Biochemist: The target is the acid stress protein IbaG from Gammaproteobacteria: MLGFASPCSSQLRTIPRLSNAVVSVNGMGMQVELIEQRLLEHFPSSDVKVNGDGSHFDVRVVSAAFLDLRAVKRQQLVYAAVNDWIKDGSLHAINIKALTPDEAQP

The starting binder is a nanobody, numbered sequentially along its chain: QVQLVESGGGLVQAGGSLRLSCAASGSSSDDYVTGWYRQAPGKQRELVAAISSRGKTLYADSVKGRFTISRDNAKNTVYLQMNSLKPGDTAVYYCNLALYGEYTPSDYWGQGTQVTVSS

Predicted starting complex, target first:
Amino acid sequence: MLGFASPCSSQLRTIPRLSNAVVSVNGMGMQVELIEQRLLEHFPSSDVKVNGDGSHFDVRVVSAAFLDLRAVKRQQLVYAAVNDWIKDGSLHAINIKALTPDEAQP
Amino acid sequence: QVQLVESGGGLVQAGGSLRLSCAASGSSSDDYVTGWYRQAPGKQRELVAAISSRGKTLYADSVKGRFTISRDNAKNTVYLQMNSLKPGDTAVYYCNLALYGEYTPSDYWGQGTQVTVSS
Repeated sequence: MLGFASPCSSQLRTIPRLSNAVVSVNGMGMQVELIEQRLLEHFPSSDVKVNGDGSHFDVRVVSAAFLDLRAVKRQQLVYAAVNDWIKDGSLHAINIKALTPDEAQP
Repeated sequence: QVQLVESGGGLVQAGGSLRLSCAASGSSSDDYVTGWYRQAPGKQRELVAAISSRGKTLYADSVKGRFTISRDNAKNTVYLQMNSLKPGDTAVYYCNLALYGEYTPSDYWGQGTQVTVSS
């Protein structure tokens, strides 16, 4: 049997965690749930989906409020909602799809 | 501050028509979208139709061809003409005004007007 070396700190305490809230406080930086919550505050009555790995995020916002707005303006509104995190480096990269409900249909 | 007053709801037989009105009071000169949403008991509020300040429209699939949203800028009023009504259109209808400034969107909601379509 081939053994692998373990770090001498193999008895490191893991943070126990039992709920969705515990996952959120894992010591990770920017999180999907924080971005989703912020976007729902800024775009009420929207459908928001965020995926990401803690540093790079794909954001999809579907709202009738984007009707008749050019893509640049939609991007500006979404960036404005998270601009403080972009400026302080918490949100490193964000890819935005800002769609109306008609545009979001398959 | 913007206030929205909906009117025009009521009871109508299937196949009938109603016209809802959403009158906005207060000053509004910015880019905005006015929408009609509806909520049936036990269901989530859903978009029905929306119109931009420049007149572009969109409709939920369930109402396309039956409902028409329009604006009268002189009266600061948005209308929803509802034709060929079905019992499934029964809901409280809400007017929403989404006002987008440079940095912070603001939403205003009316109190709602009941539409009941009997078979």

Where does it sit?

Structural biologist: Every structure and outcome here is a computational prediction, with no assay behind it. The nanobody's CDR2 lies against a target loop carrying Leu67 and Asp68. Its CDR3 reaches the target's His42, Phe43, Pro44, Ala65 and Leu77, and its framework meets the target's Ser45, Ala64, Pro101 and Gln105.

Biochemist: The binder's Tyr59, in CDR2, grazes the target's Asp102. How does Tyr59 to Leu look for predicted binding?

Structural biologist: Unremarkable, with predicted binding about unchanged. Leucine makes no lasting contact, so the ring probably contributes little. The starting design remains the parent, our best so far.

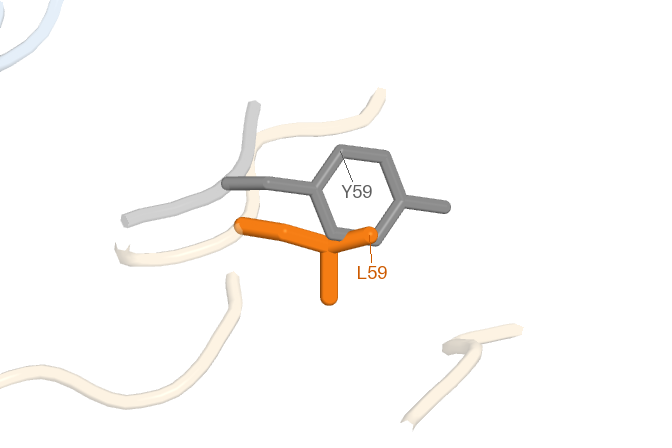
Tyr59 to Leu, with no target residue near enough to draw; close-ups show old side chains in gray, new ones in orange and target residues in blue. These views use one predicted model apiece and draw its polar contacts as dashes; a bond that most other predictions lack is treated as absent in the text.

Biochemist: The binder's Leu58 rests against target Leu67 and Asp102, and its Asp107 against target Pro44. Explain what Leu58 to Val with Asp107 to Tyr does.

Structural biologist: The pair enhances predicted binding, and this mutant becomes the parent. Val58 adds target Pro101 to its contacts. Tyr107 lies against target Phe43 and Pro44 and hydrogen-bonds to the His42 backbone, while binder Arg54 loses its bond to the target's Asp68 backbone. Better nonpolar packing may explain it, but neither mutation can be credited alone.

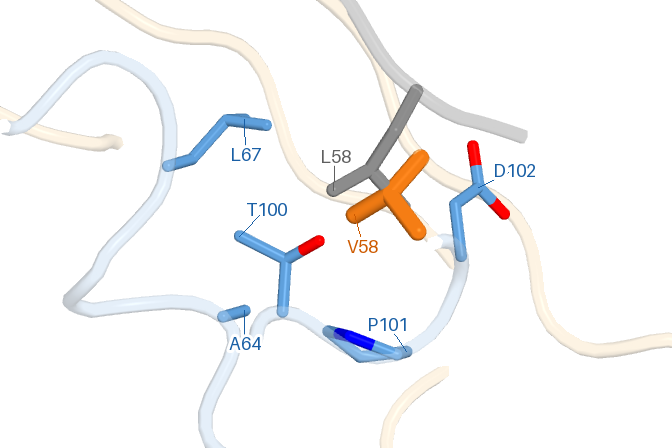
Leu58 to Val, with target Ala64, Leu67, Thr100, Pro101 and Asp102.

Biochemist: The binder's Ser52 touches target Leu67 and hydrogen-bonds to Asp68; its Tyr103 leans on target Gln76. Would Ser52 to Asp with Tyr103 to Leu be expected to raise or lower binding?

Structural biologist: Lower it sharply, the prediction says, so the parent stays. No reliable binding arrangement emerges. A carboxylate beside the target's Asp68 could be repelled, though two simultaneous changes leave the cause open.

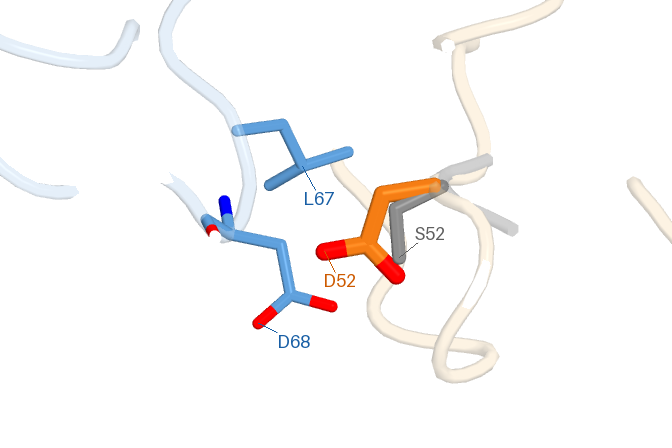
Ser52 to Asp, overlaid on the parent's pose, with target Leu67 and Asp68.

Biochemist: How does Tyr103 to Ile look, at that CDR3 contact with target Gln76?

Structural biologist: Poor; predicted binding deteriorates. Isoleucine finds no steady partner. Despite new contacts elsewhere, binder Asp61, Lys64 and Glu102 lose polar links to target Gln105, Asp102 and Lys73, respectively. Isoleucine may lack the reach for Gln76.

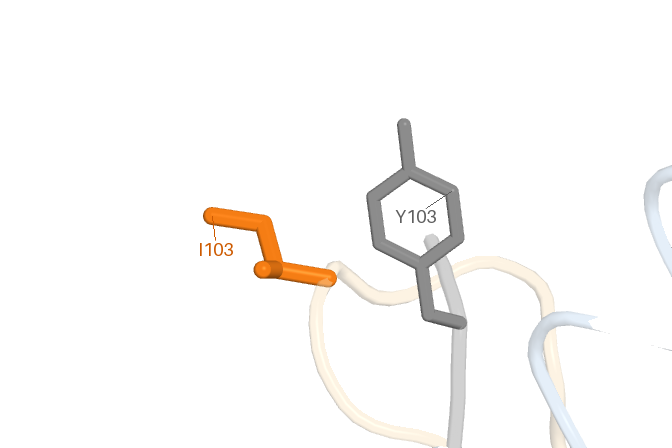
Tyr103 to Ile, with the parent overlaid on the new pose and no target residue in range.

Biochemist: Explain what Ser52 to Val does, given the serine's hydrogen bond to target Asp68.

Structural biologist: It impairs binding in the model. Valine still touches target Leu67 and Asp68 but cannot make that bond, and binder Arg54 and Val58 each lose a contact. The hydroxyl seems to matter.

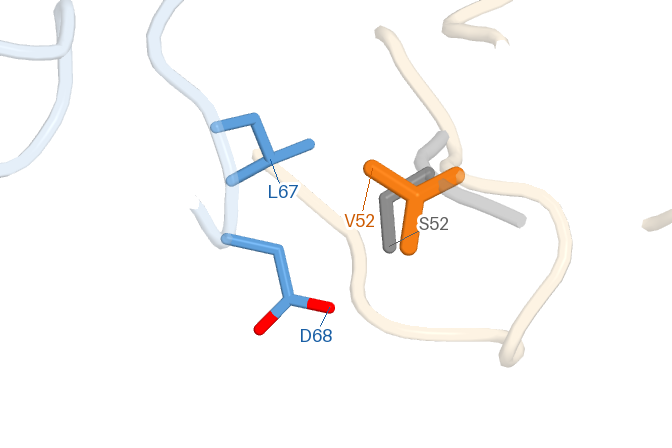
Ser52 to Val, with target Leu67 and Asp68.

Biochemist: The binder's Val58 nestles among target Leu67, Pro101 and Asp102. Would Val58 to Lys raise or lower predicted binding?

Structural biologist: Lower it greatly, by prediction, leaving no trustworthy pose. Despite the nearby aspartate, a long charged chain probably fits badly against leucine and proline.

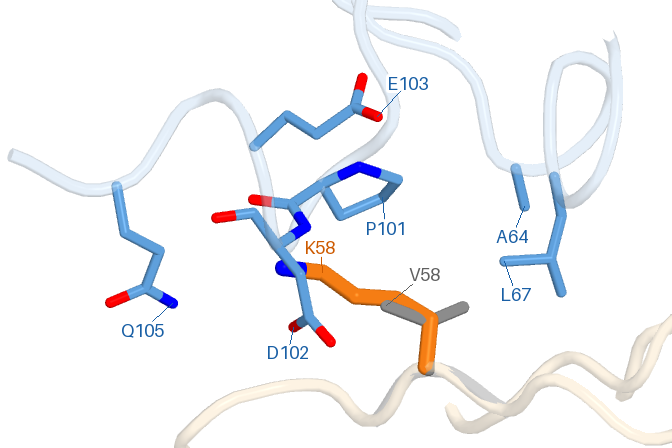
Val58 to Lys, overlaid on the parent's pose, with target residues including Leu67, Pro101 and Asp102.

Biochemist: The binder's Val33, in CDR1, brushes target Ala64, Ala65 and Leu67. Its Tyr100, in CDR3, contacts target Ala65, Leu69 and Leu77 and hydrogen-bonds to the Ala65 backbone. How does Val33 to Arg with Tyr100 to Arg look?

Structural biologist: Very poor; predicted binding deteriorates badly, and the binder cannot be placed with confidence. Both charges would face largely nonpolar surface, and either or both could be responsible.

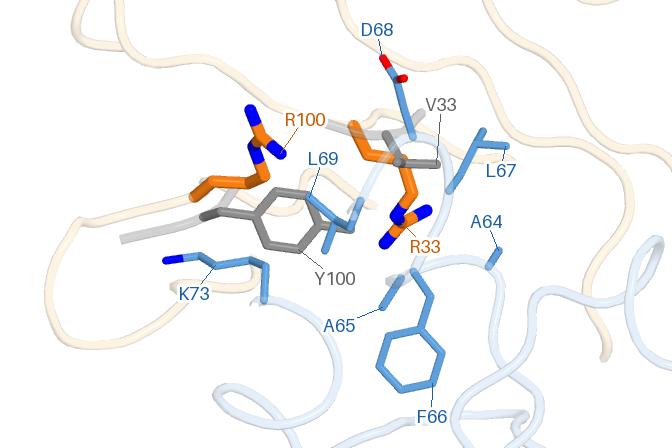
Tyr100 to Arg and Val33 to Arg, with target residues including Ala65, Leu67, Leu69 and Lys73.

Biochemist: Explain what Tyr103 to Leu does by itself, replacing the ring against target Gln76.

Structural biologist: It impairs predicted binding. Leucine holds no stable contact, and binder Lys64 loses its salt bridge to target Asp102. The drop is smaller than with Ser52 to Asp included, suggesting that the aspartate does harm of its own.

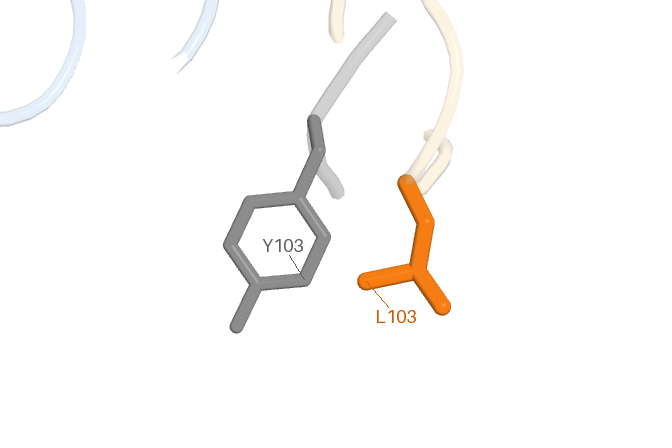
Tyr103 to Leu, with the parent overlaid on the new pose and no target residue in range.

Biochemist: Would Tyr103 to Trp, a larger ring at the target's Gln76, be expected to raise or lower binding?

Structural biologist: Lower it, according to the model. Tryptophan does not settle against the target, and binder Asp61 loses its hydrogen bond to target Gln105. Size and aromatic character are apparently not enough.

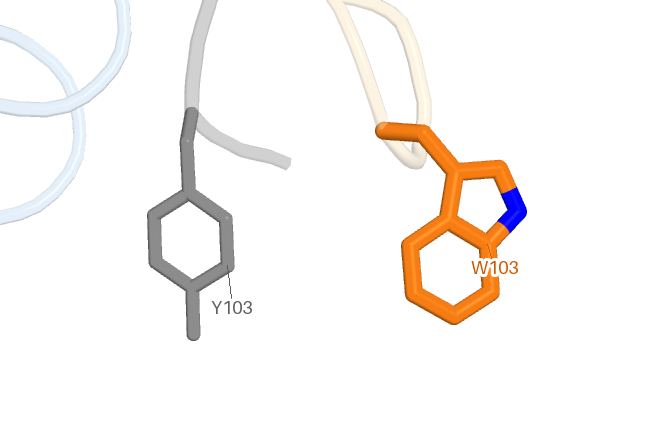
Tyr103 to Trp, with the parent overlaid on the new pose and no target residue in range.

Biochemist: And how does Tyr103 to Arg look at the same contact?

Structural biologist: Unremarkable; predicted binding is about level, so the parent stays. Arginine lightly touches target Gln76, Leu77 and Ala80. Like tyrosine, it has a polar tip on a long side chain, which may suit this spot.

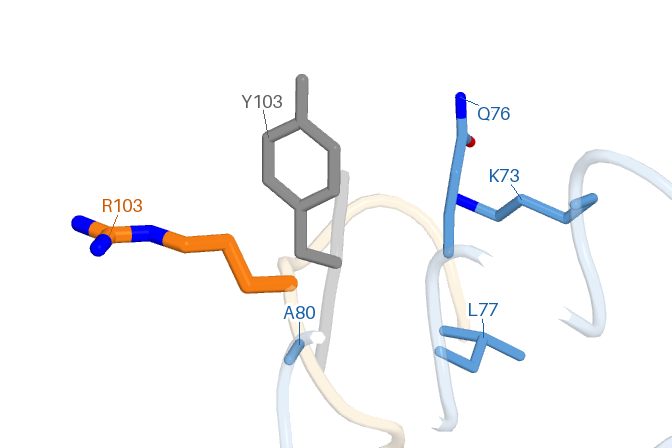
Tyr103 to Arg, with target Lys73, Gln76, Leu77 and Ala80.

Biochemist: The binder's Lys56 lies on target Leu67, and its Glu102 makes a backbone hydrogen bond to target Lys73. Explain what Lys56 to Pro with Glu102 to Gly does.

Structural biologist: Together they impair modelled binding. Pro56 touches target Leu67 and Asp68, and Gly102 keeps the bond, so contacts don't explain it. Either change might disturb its loop, since proline restricts a backbone and glycine loosens it.

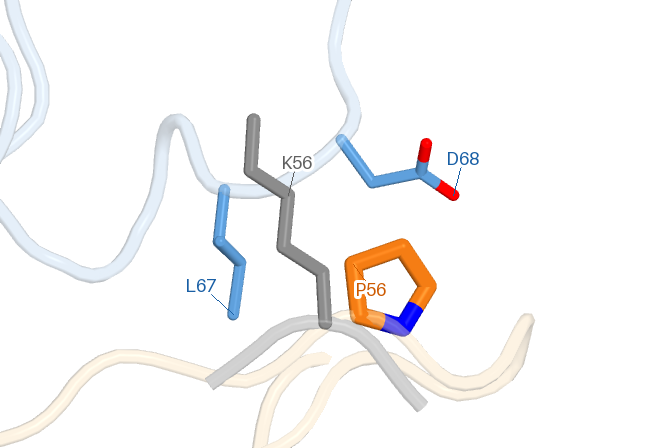
Lys56 to Pro, with target Leu67 and Asp68.

Biochemist: The binder's Arg54 forms a salt bridge with target Asp68. Would Arg54 to Lys be predicted to raise or lower binding?

Structural biologist: Neither; it leaves computed binding about unchanged, and we keep the parent. Lysine touches Asp68 without the bridge, and binder Lys64 loses its bridge to target Asp102. Neither ion pair seems essential.

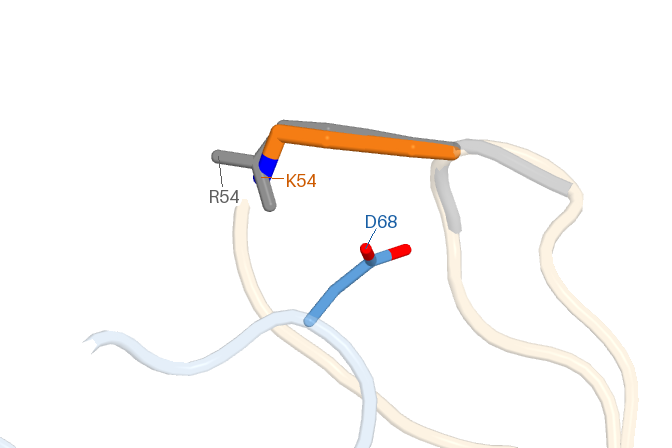
Arg54 to Lys, with target Asp68.

Biochemist: How does Val33 to Thr look, where the binder skims target Ala64, Ala65 and Leu67?

Structural biologist: Poor; predicted binding deteriorates. Threonine keeps those light contacts, and binder Arg54 even regains its bond to the target's Asp68 backbone. Perhaps a hydroxyl is costly against this nonpolar patch.

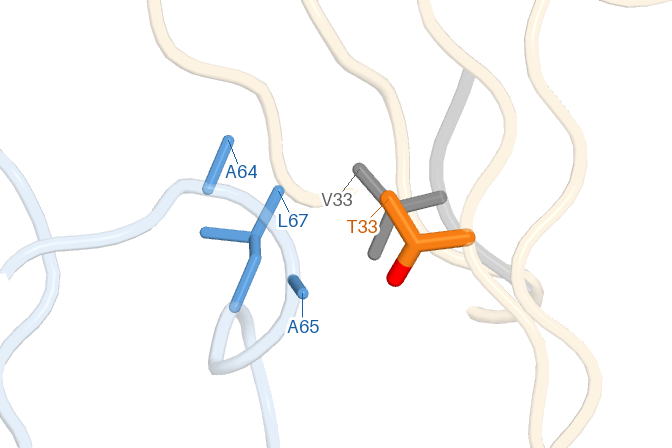
Val33 to Thr, with target Ala64, Ala65 and Leu67.

Biochemist: Explain what Ser52 to Arg does, replacing the hydroxyl bonded to target Asp68.

Structural biologist: It impairs predicted binding. Arginine bonds to the target's Leu67 backbone and reaches Leu69, but the Asp68 hydrogen bond goes. Binder Val33 gains a contact, while Leu47, Arg54 and Tyr100 each lose one. The position appears to favor a small hydrogen-bond donor.

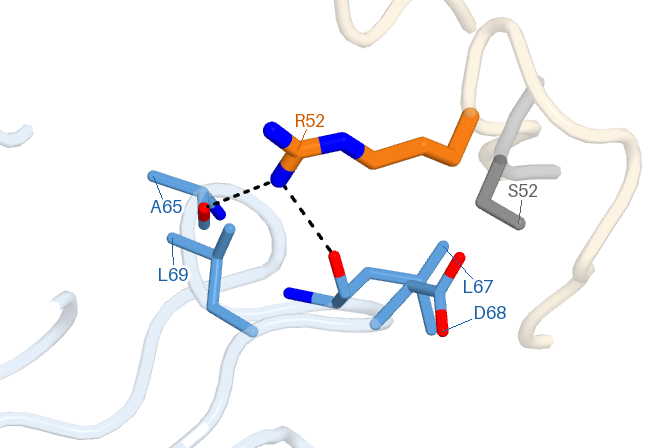
Ser52 to Arg, with target Ala65, Leu67, Asp68 and Leu69.

Biochemist: Would Tyr59 to Asn, at the glancing contact with target Asp102, raise or lower modelled binding?

Structural biologist: Neither, most likely, and it is not carried forward. Asparagine is just as marginal, although binder Tyr103 and Pro105 pick up target Ala80 and Phe43, respectively. The position looks tolerant.

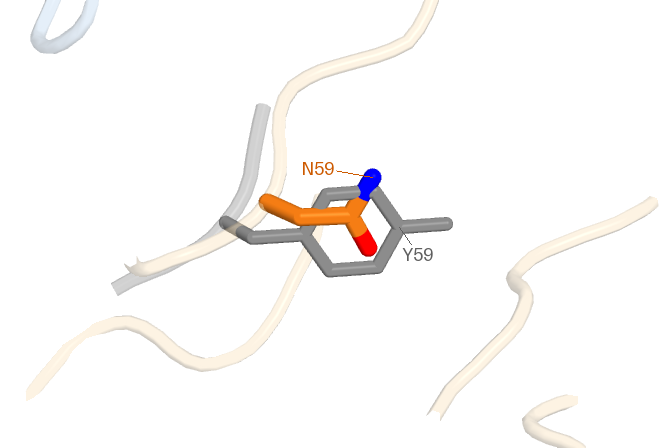
Tyr59 to Asn, with no target residue near enough to draw.

Biochemist: The binder's Tyr107 covers target Phe43 and Pro44 and bonds to the His42 backbone. How does Tyr107 to Gly look?

Structural biologist: Unremarkable, with predicted binding much the same, so tyrosine stays. Glycine loses those contacts, while binder Pro105 reaches target His42, possibly compensating. The earlier gain may therefore owe more to Val58, or to removing Asp107, than to the ring.

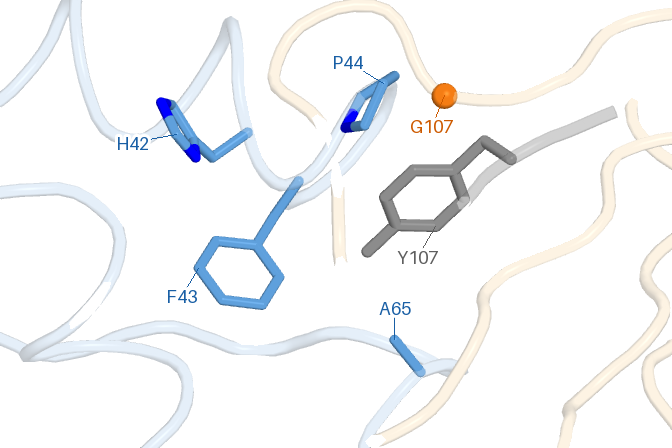
Tyr107 to Gly, with target His42, Phe43, Pro44 and Ala65.

Biochemist: The binder's Tyr100 bonds to the target's Ala65 backbone and meets Leu69 and Leu77. Explain what Tyr100 to Val does.

Structural biologist: It enhances predicted binding, giving a new parent. Valine keeps both leucines but gives up Ala65. Binder Thr104 now reaches target His42, Ala80 and Ala81, though binder Glu102 loses its bond to target Lys73. A smaller hydrophobic residue may let CDR3 settle more comfortably.

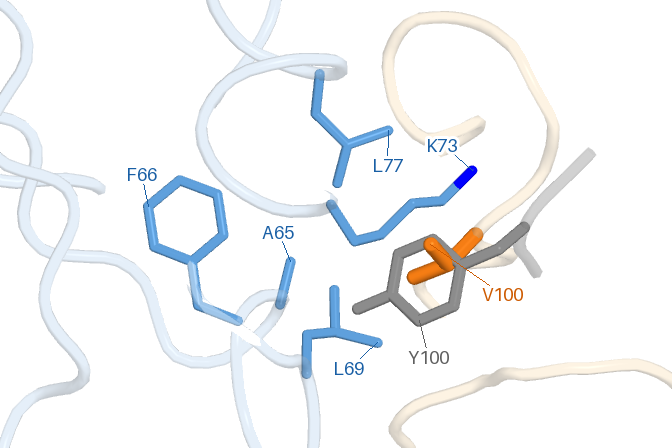
Tyr100 to Val, with target Ala65, Phe66, Leu69, Lys73 and Leu77.

Biochemist: The binder's Pro105 sits against target Phe43 and Leu77. Would Pro105 to Val be expected to raise or lower binding?

Structural biologist: Raise it, by prediction, and this becomes the parent. Valine retains only Leu77, and binder Val100 and Thr104 shed some contacts, but binder Glu102 regains its bond to target Lys73. Removing proline's constraint may help the loop, though the contacts alone don't account for the gain.

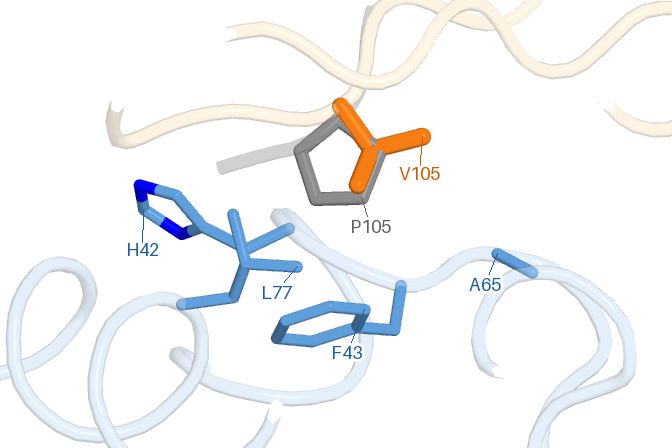
Pro105 to Val, with target His42, Phe43, Ala65 and Leu77.

Biochemist: How does Glu102 to Asp look, at the binder's backbone bond to target Lys73?

Structural biologist: Unremarkable; predicted binding holds about steady, and the parent stays. The bond persists, and binder Val33 gains contact with target Leu67. Side-chain length plausibly matters little to a backbone interaction.

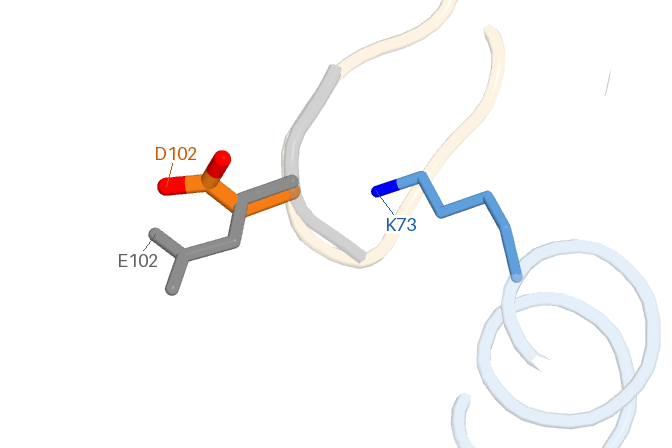
Glu102 to Asp, with target Lys73.

Biochemist: Which design is best overall?

Structural biologist: The one carrying Leu58 to Val, Asp107 to Tyr, Tyr100 to Val and Pro105 to Val. It is predicted to bind far better than the start, with a confidently modelled interface: QVQLVESGGGLVQAGGSLRLSCAASGSSSDDYVTGWYRQAPGKQRELVAAISSRGKTVYADSVKGRFTISRDNAKNTVYLQMNSLKPGDTAVYYCNLALVGEYTVSYYWGQGTQVTVSS

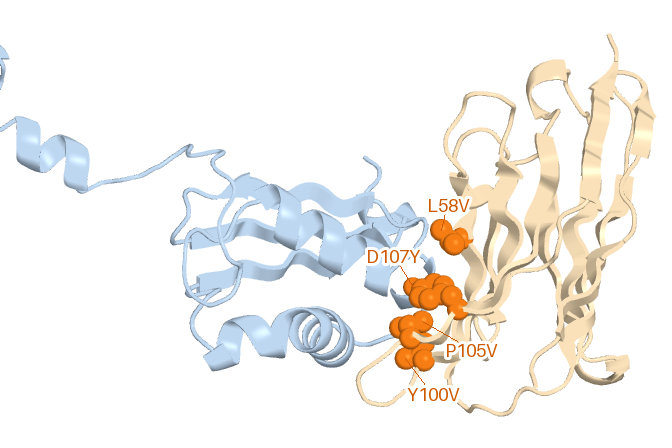
The final complex, with the target pale blue, the binder pale orange and side chains that differ from the start as orange spheres.

Biochemist: So what does this target want from a binder?

Structural biologist: The predictions favor compact hydrophobic side chains on its nonpolar patches: binder Val33 at target Ala65, Val58 at Pro101, Val100 at Leu69 and Val105 at Leu77. They also favor binder Ser52 hydrogen-bonding to target Asp68, and tyrosine or arginine at binder position 103. The binder's CDR3 backbone bonds to target Lys73, and its framework rests on target Ser45, Ala64 and Pro101. Binder position 59 seems flexible, 54 accepts lysine, 102 aspartate and 107 glycine.

The predictions disfavor aspartate, valine or arginine at binder position 52, lysine at 58, threonine at 33, and isoleucine, leucine or tryptophan at 103. Arginines at 33 and 100 fare badly as a pair, and proline at 56 with glycine at 102 is also best avoided.